# Design review: a minibinder for a bacterial four helix bundle protein

The starting design is a 71-residue minibinder that lays its first and third helices against the target, a bacterial four helix bundle protein. Every complex described here is modeled, and every binding outcome is a prediction drawn from those models.

Target sequence: MAKFSSFEEIISWQKSRELNKDIYNITNKNSSFSKDFGLRDQIRRSSISISSNIAEGFERETTKEFIRFLYIAKASSGEFRSQLYLAFDLDYMTKDEFSKLNLKVNEVSKLISGLIIYLNSTL

Starting design: DDEDEDERFEKFLRRVLQFVKKLKKENGGSSKLSEEQKEAVKKEAAKFRKEDVGEGESLENVMALFFKQFV

Predicted structure:
Amino acid sequence: MAKFSSFEEIISWQKSRELNKDIYNITNKNSSFSKDFGLRDQIRRSSISISSNIAEGFERETTKEFIRFLYIAKASSGEFRSQLYLAFDLDYMTKDEFSKLNLKVNEVSKLISGLIIYLNSTL
Amino acid sequence: DDEDEDERFEKFLRRVLQFVKKLKKENGGSSKLSEEQKEAVKKEAAKFRKEDVGEGESLENVMALFFKQFV
Repeated sequence: MAKFSSFEEIISWQKSRELNKDIYNITNKNSSFSKDFGLRDQIRRSSISISSNIAEGFERETTKEFIRFLYIAKASSGEFRSQLYLAFDLDYMTKDEFSKLNLKVNEVSKLISGLIIYLNSTL
Repeated sequence: DDEDEDERFEKFLRRVLQFVKKLKKENGGSSKLSEEQKEAVKKEAAKFRKEDVGEGESLENVMALFFKQFV
């Protein structure tokens, strides 16, 4: 089975990093979105929380602690997805932009689940 | 609806890992799978995917990445 020497090797982290870049680009691109400091800052924060909790969980001493942080990361992905619907409803992004981000965050969520299942299998 | 999809996806992943564990046990507990065994995992995983989650393209990338990282 694969062992990670760093969190940079974790694919769910790599994909969440891409998601962070995408949401910053979109929140900067649309003038109405960039001026909605409340939602803009919240959706950026939930996106960053995904990658941050994967990385922090990896640096914990035990696999059980790592899994705990991965559940937090997965929950943040749900928060982000909820905020995407609001941003779309407010016309802050196009249908294509929404669909692309929604697919990406769902992919990240499932990759986190896969990592949790793998880690549980090693206990 | 999304809950059901997550449960089916998790069932699929657990079945794949169980099959990998079975093959490793047949190797005397070795952590390495032969190239033939890796191909057997891919064939069985395709069967499990069809049974558990269906053939939707939306999961193809996730499954490929899971295999790359854990199989």

On binder helix 1, D6 forms a salt bridge with target K110, and F9 packs against the same lysine. E10, L13 and L17 lie against target I117, with L17 also reaching Y118.

On binder helix 3, L59 meets target K110, V62 meets E107 and K110, L65 meets I11 and L111, and F66 covers G114. Binder Q69 rests against target F4, I10 and I11 and hydrogen bonds to the backbone of E9 and I11. Beside it, F70 packs against target F4, L115 and Y118.

Each trial mutates the parent, meaning the best design so far, and is compared with it. Mutations always refer to the binder.

## The N-terminus and helix 1

For the D2L variant in trial 1, binding to the target probably remains about the same. D2 sits in the binder's N-terminal loop with no lasting target contact, and leucine only grazes target R81. So glancing a touch presumably buries little of the new hydrophobic side chain. The parent is kept.

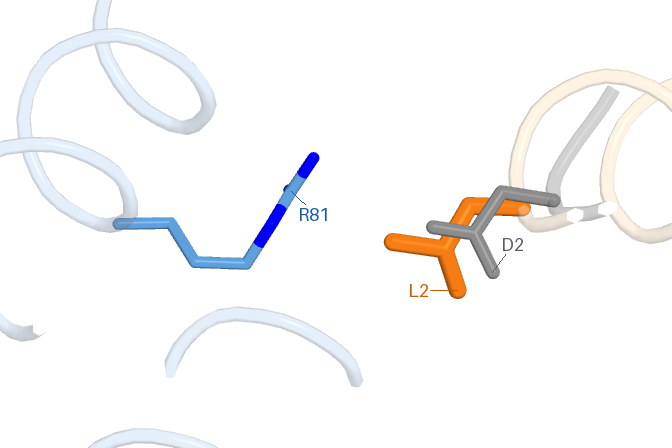
D2L near target R81, with the old side chain in gray, the new one in orange and target residues in blue. Throughout, dashed lines are the polar contacts of just the one model drawn; the text counts only contacts that most of the models share.

Trial 2 combines E10D and L17E, which lower predicted affinity sharply. Both positions lie against target I117 in the parent, and L17 also meets Y118. The variant cannot be placed reliably on the target. Putting a carboxylate against those hydrophobic side chains is a plausible cause, though shortening E10 may contribute too. Neither mutation is kept.

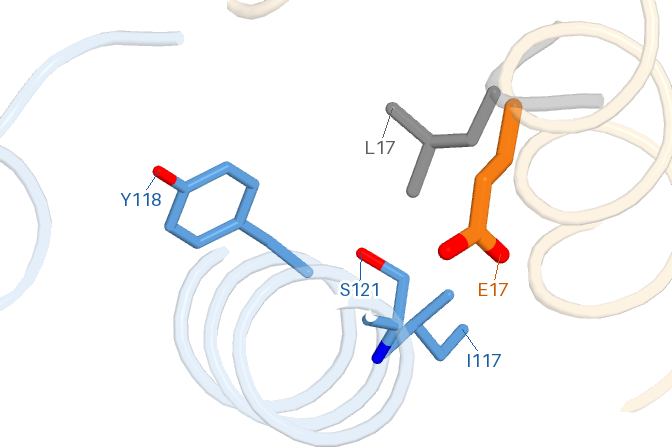
L17E beside target I117, Y118 and S121, with the variant overlaid on the parent's pose.

## The end of helix 3 and the loops

With Q69D in trial 3, the binder is expected to hold the target far more loosely. Aspartate keeps the packing on target F4 and I11 and the hydrogen bond to the I11 backbone, but loses I10 and the bond to the E9 backbone. Glutamine's amide can both donate and accept hydrogen bonds, whereas the shorter carboxylate only accepts, which may explain the loss. New contacts, from the residue's own backbone to target K3 and from binder L65 and K68 to target K15 and I11, do not compensate. Q69 stays.

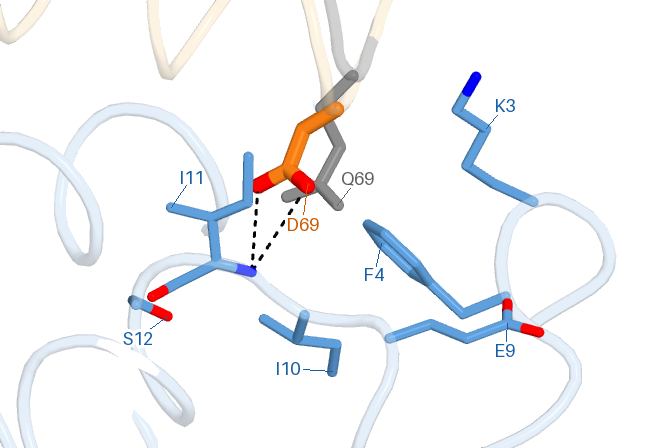
Q69D among target K3, F4, E9, I10, I11 and S12.

For the G56N variant in trial 4, binding probably improves. Position 56 lies in the loop before helix 3, and neither glycine nor asparagine makes steady contact with the target, so the interface offers no explanation. A less flexible loop is one possibility. G56N enters the parent.

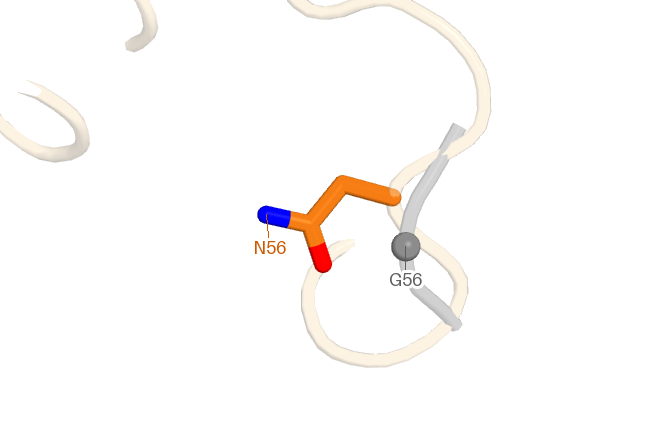
G56N, with no target residue near enough to be drawn.

Trial 5 pairs S34T with F70Y, and together they raise predicted affinity. Loop position 34 stays clear of the target. Y70 retains the phenylalanine's packing on target F4, L115 and Y118 and adds K3. A ring that still covers the hydrophobic patch while carrying a polar tip could suit this spot, but the trial does not separate the two mutations. Both are carried forward.

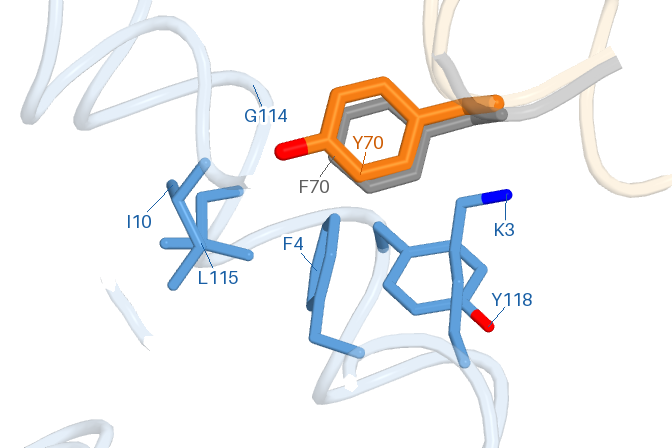
F70Y against target K3, F4, I10, G114, L115 and Y118.

## Around target K110

With F9E and L13M in place in trial 6, modeled binding becomes much weaker. Binder E9 still lies against target K110 and adds a salt bridge to it, as does binder E5. M13 reaches target G114 as well as I117. However, binder D6 and L59 lose K110, and V62 loses the contact it has with L111 in the parent. Extra charge pairing may be a poor substitute for an aromatic ring along the lysine's hydrocarbon stem, although methionine could share the responsibility. The pair is dropped.

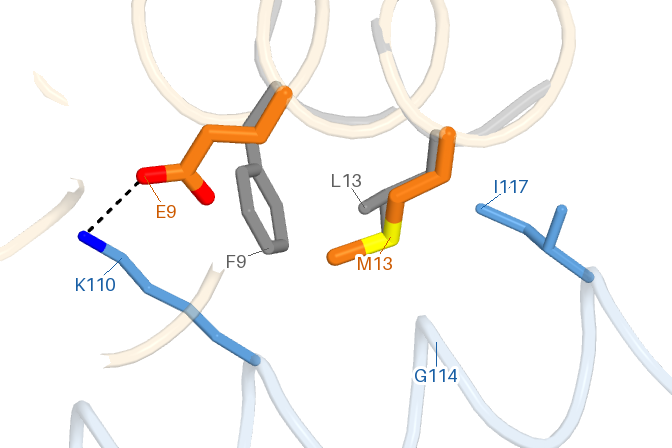
F9E and L13M beside target K110, G114 and I117.

For the V62A variant in trial 7, binding probably deteriorates a great deal. Valine on helix 3 spans target E107, K110 and L111, while alanine reaches only K110. The parent's hydrogen bond from binder N61 to target E107 also disappears, and a new salt bridge from E5 to K110 does not offset the losses. A lone methyl group seems too small to fill this site. V62 stays.

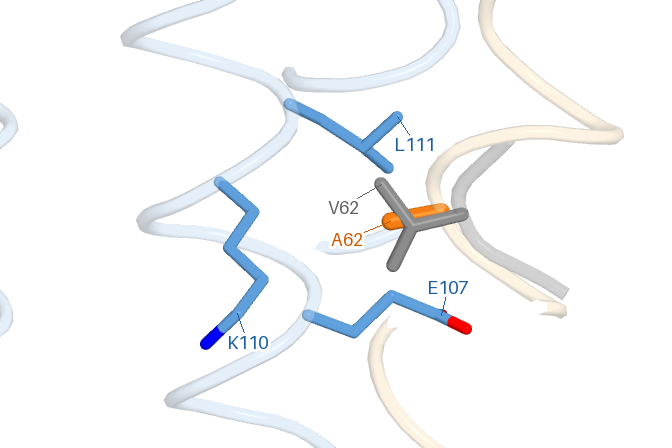
V62A facing target E107, K110 and L111.

## The target backbone at E9 and I11

Trial 8 introduces Q69Y, which greatly lowers predicted affinity. In this parent, Q69 packs on target F4 and I11, bonds to the E9 and I11 backbone, and bonds through its own backbone to K3. With tyrosine, the model finds no dependable binding position. A rigid ring probably cannot reproduce the amide's hydrogen bonding geometry. The parent is unchanged.

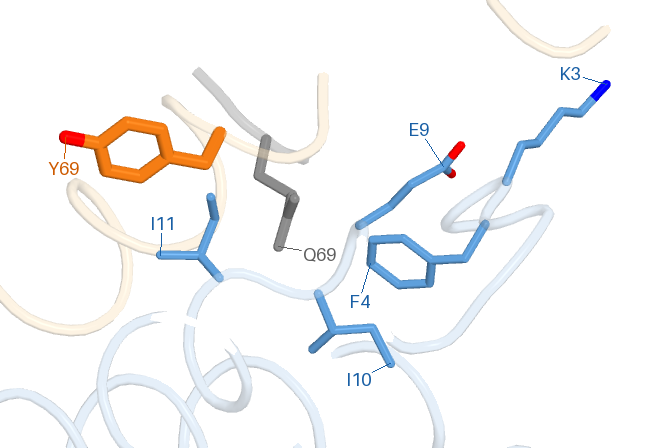
Q69Y near target K3, F4, E9, I10 and I11.

Once Q69W is made in trial 9, the binder is predicted to bind far more loosely. Tryptophan still packs on target F4 and I11, but the hydrogen bonds to K3, E9 and I11 all vanish. This suggests that hydrophobic coverage cannot replace the polar pairing here. Glutamine is retained.

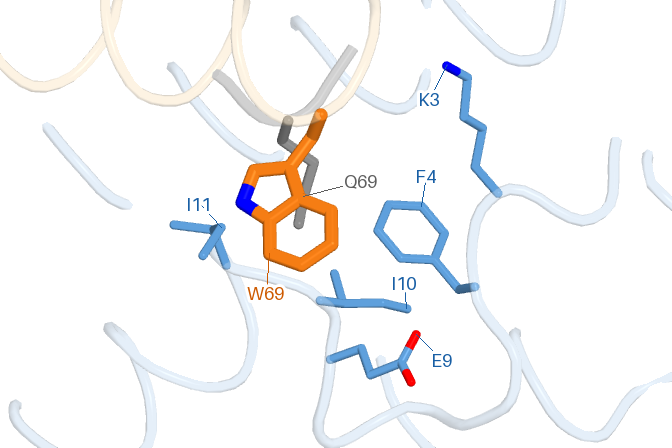
Q69W near target K3, F4, E9, I10 and I11.

## Binder position 6 and the helix 3 face

For the D6E variant in trial 10, binding probably persists much as before. Aspartate on helix 1 pairs with target K110, whereas the longer glutamate pairs with K74. One salt bridge replaces another, so the particular lysine seems to matter little. The parent keeps D6.

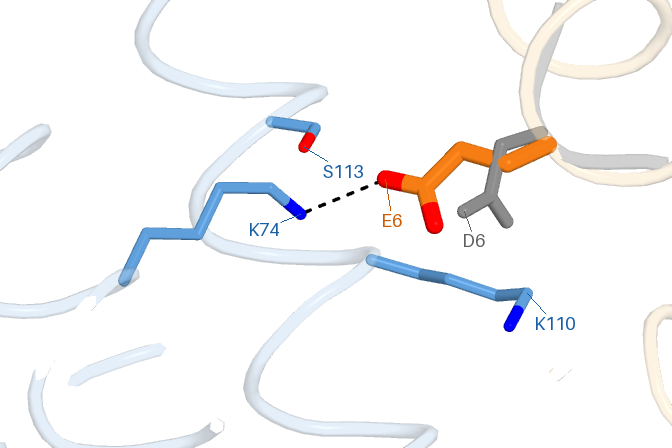
D6E with target K74, K110 and S113.

In trial 11, D6F and Q69M together cut predicted affinity severely. Phenylalanine removes the charge that pairs with target K110. Methionine is close to glutamine in size but lacks the amide that bonds to the target backbone. No reliable complex emerges. The result fits the earlier position 69 variants, though it cannot be assigned to either mutation alone. Both are discarded.

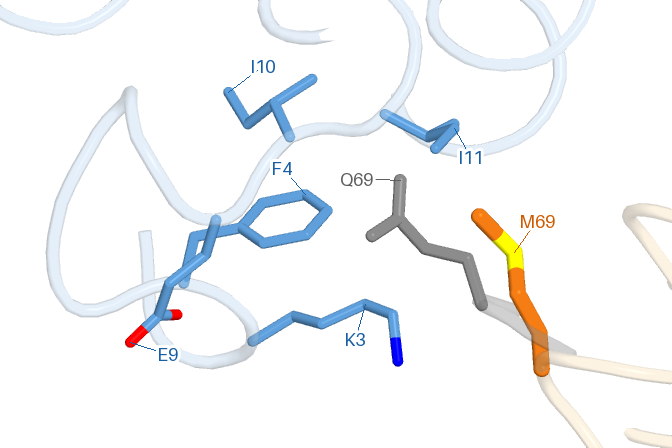
Q69M near target K3, F4, E9, I10 and I11, with the variant overlaid on the parent's pose.

With D6G and V62Y in trial 12, the expected hold on the target is much looser. Glycine gives up the salt bridge to target K110 and tends to destabilize helices. Y62 packs on target K110 and L111 and bonds to the K110 backbone, but loses E107, while binder L59 loses K110. The ring may be too bulky for the valine's site, although its effect is entangled with the glycine's. Neither is kept.

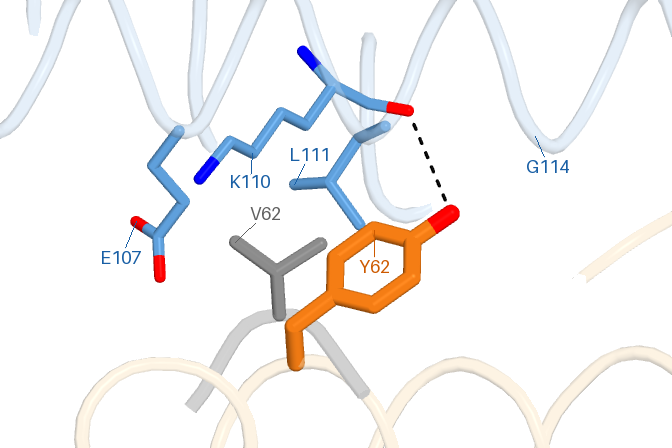
V62Y against target E107, K110, L111 and G114.

## Target G114 and its surroundings

For the L13V variant in trial 13, binding probably improves. Leucine on helix 1 touches target I117, and the shorter valine touches both I117 and G114. Binder E5 gains a salt bridge to target K110, L65 trades target I11 for E107, and N61 loses its hydrogen bond to E107. These scattered changes suggest that the compact side chain lets the binder settle a little differently. L13V joins the parent.

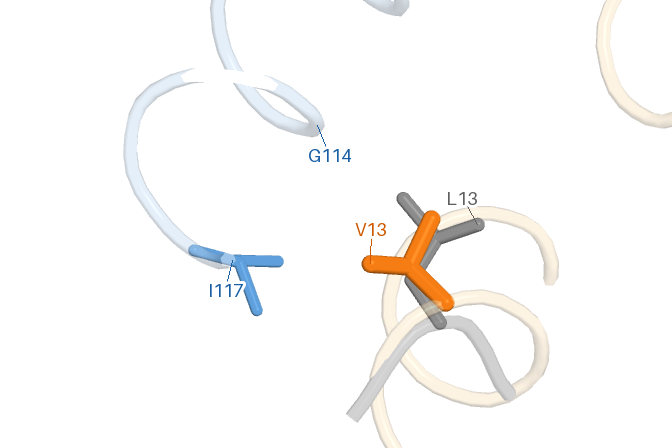
L13V beside target G114 and I117.

Trial 14 combines E5Y and Q69R, and predicted affinity falls steeply. Tyrosine removes the charge that binder E5 presents to target K110. Arginine can donate hydrogen bonds, but it is longer than glutamine and cannot accept them as the amide does. The variant has no trustworthy placement, and either mutation could be responsible. The parent stands.

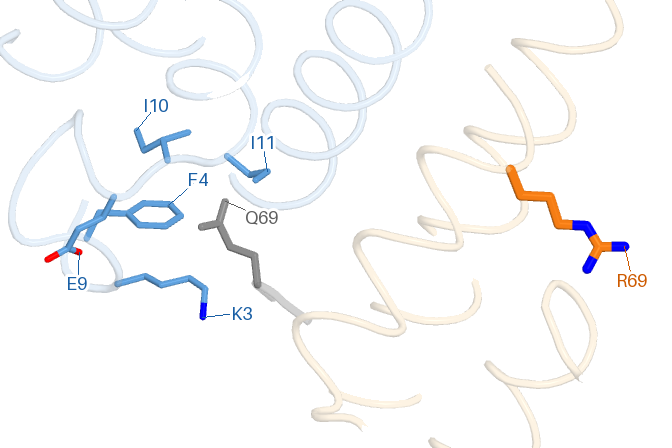
Q69R near target K3, F4, E9, I10 and I11, with the variant overlaid on the parent's pose.

## Outlying positions

With R49A and M63A in trial 15, the binder is predicted to bind more tightly. Neither position, on helices 2 and 3 respectively, steadily touches the target before or after. The only contact change is that binder V13 loses target G114, which does not explain a gain. Alanine favors helices, so an effect on the binder's own fold is conceivable. Both mutations are carried forward.

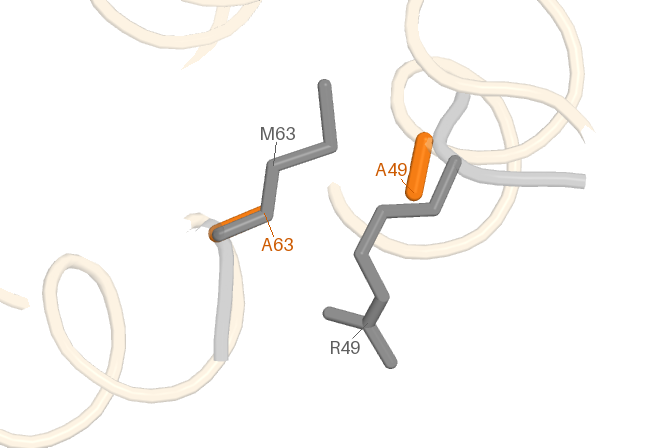
R49A and M63A, with no target residue near enough to be drawn.

For the D2Y variant in trial 16, binding probably stays about level. In this parent, D2 just brushes target N106. Tyrosine packs against N106 and hydrogen bonds to N102, but as with leucine, contacts from this presumably mobile terminus appear to add little. D2 is retained.

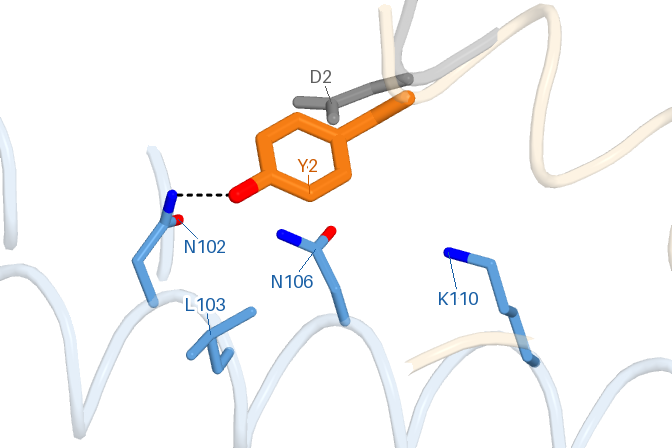
D2Y near target N102, L103, N106 and K110.

## The aromatic residues of helix 3

Trial 17 makes F66N, which lowers predicted affinity by a wide margin. Phenylalanine covers target G114, where the absence of a side chain leaves room for a ring. Asparagine contacts L111 instead. Binder L65 loses target L111, and Q69 loses I10 and its bond to the E9 backbone. Binder E5 gains packing on target K110, and V13 and Y70 gain contacts with G114, the latter a hydrogen bond to its backbone. Even so, the small polar residue seems to underfill the site and unsettle its neighbors. F66 stays.

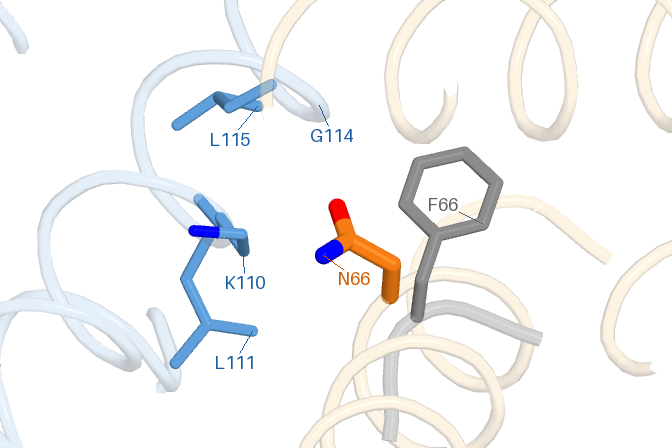
F66N with target K110, L111, G114 and L115.

Once Y70L is introduced in trial 18, the modeled binding is far looser. Tyrosine packs on target K3, F4, L115 and Y118, whereas leucine leaves them all and touches only M1. Binder Q69 also loses K3 and I10. New packing of binder L17 on target M1 and of V13 on G114 does not make up for this. Since phenylalanine and tyrosine both span the patch, an aromatic ring appears to matter more than hydrophobicity alone. Y70 stays.

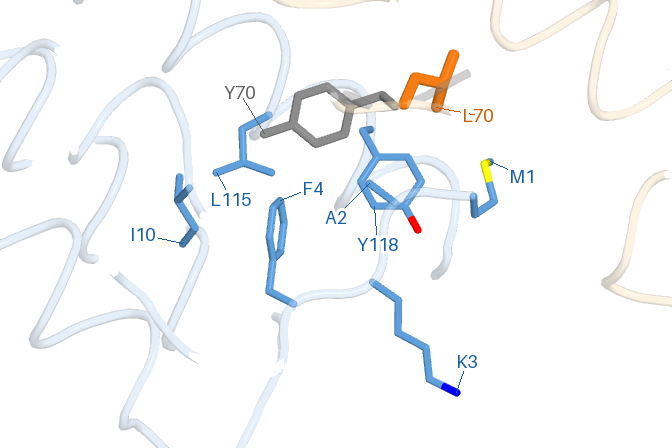
Y70L with target M1, A2, K3, F4, I10, L115 and Y118.

## The resulting design

The best design is the trial 15 variant, carrying L13V, S34T, R49A, G56N, M63A and F70Y. Its interface is modeled with confidence, and it is predicted to bind far better than the starting design.

Final design: DDEDEDERFEKFVRRVLQFVKKLKKENGGSSKLTEEQKEAVKKEAAKFAKEDVGENESLENVAALFFKQYV

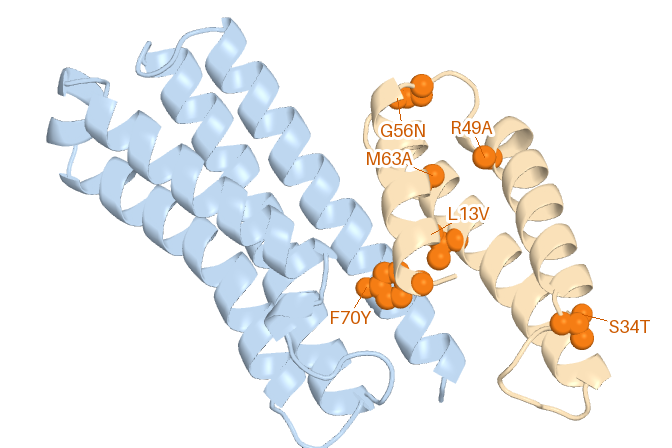
The whole final complex, with the target in pale blue, the binder in pale orange and side chains that differ from the start as orange spheres.

## What the target wants

The predictions favor a binder anchored by helix 3. Position 69 wants glutamine, whose amide pairs with the backbone of target E9 and I11. Position 70 wants an aromatic ring across target F4, L115 and Y118, and position 66 wants phenylalanine over G114. Valine at 62 fits against target E107, K110 and L111, flanked by binder L59 and L65.

On helix 1, the models prefer compact valine to leucine at 13. The best design also keeps L17 against target I117 and Y118, with E10 and R14 alongside I117. Around target K110, it combines packing from F9 with salt bridges from E5 and D6, and glutamate serves about equally well at 6.

The predictions argue against replacing Q69, shrinking V62, or giving up the rings at 66 and 70. Acidic residues at 9 and 17 and tyrosine at 62 also look unfavorable, though each appears only alongside another mutation. Added contacts at position 2 bring no clear benefit, while positions away from the target can improve predicted binding for reasons the contacts do not reveal.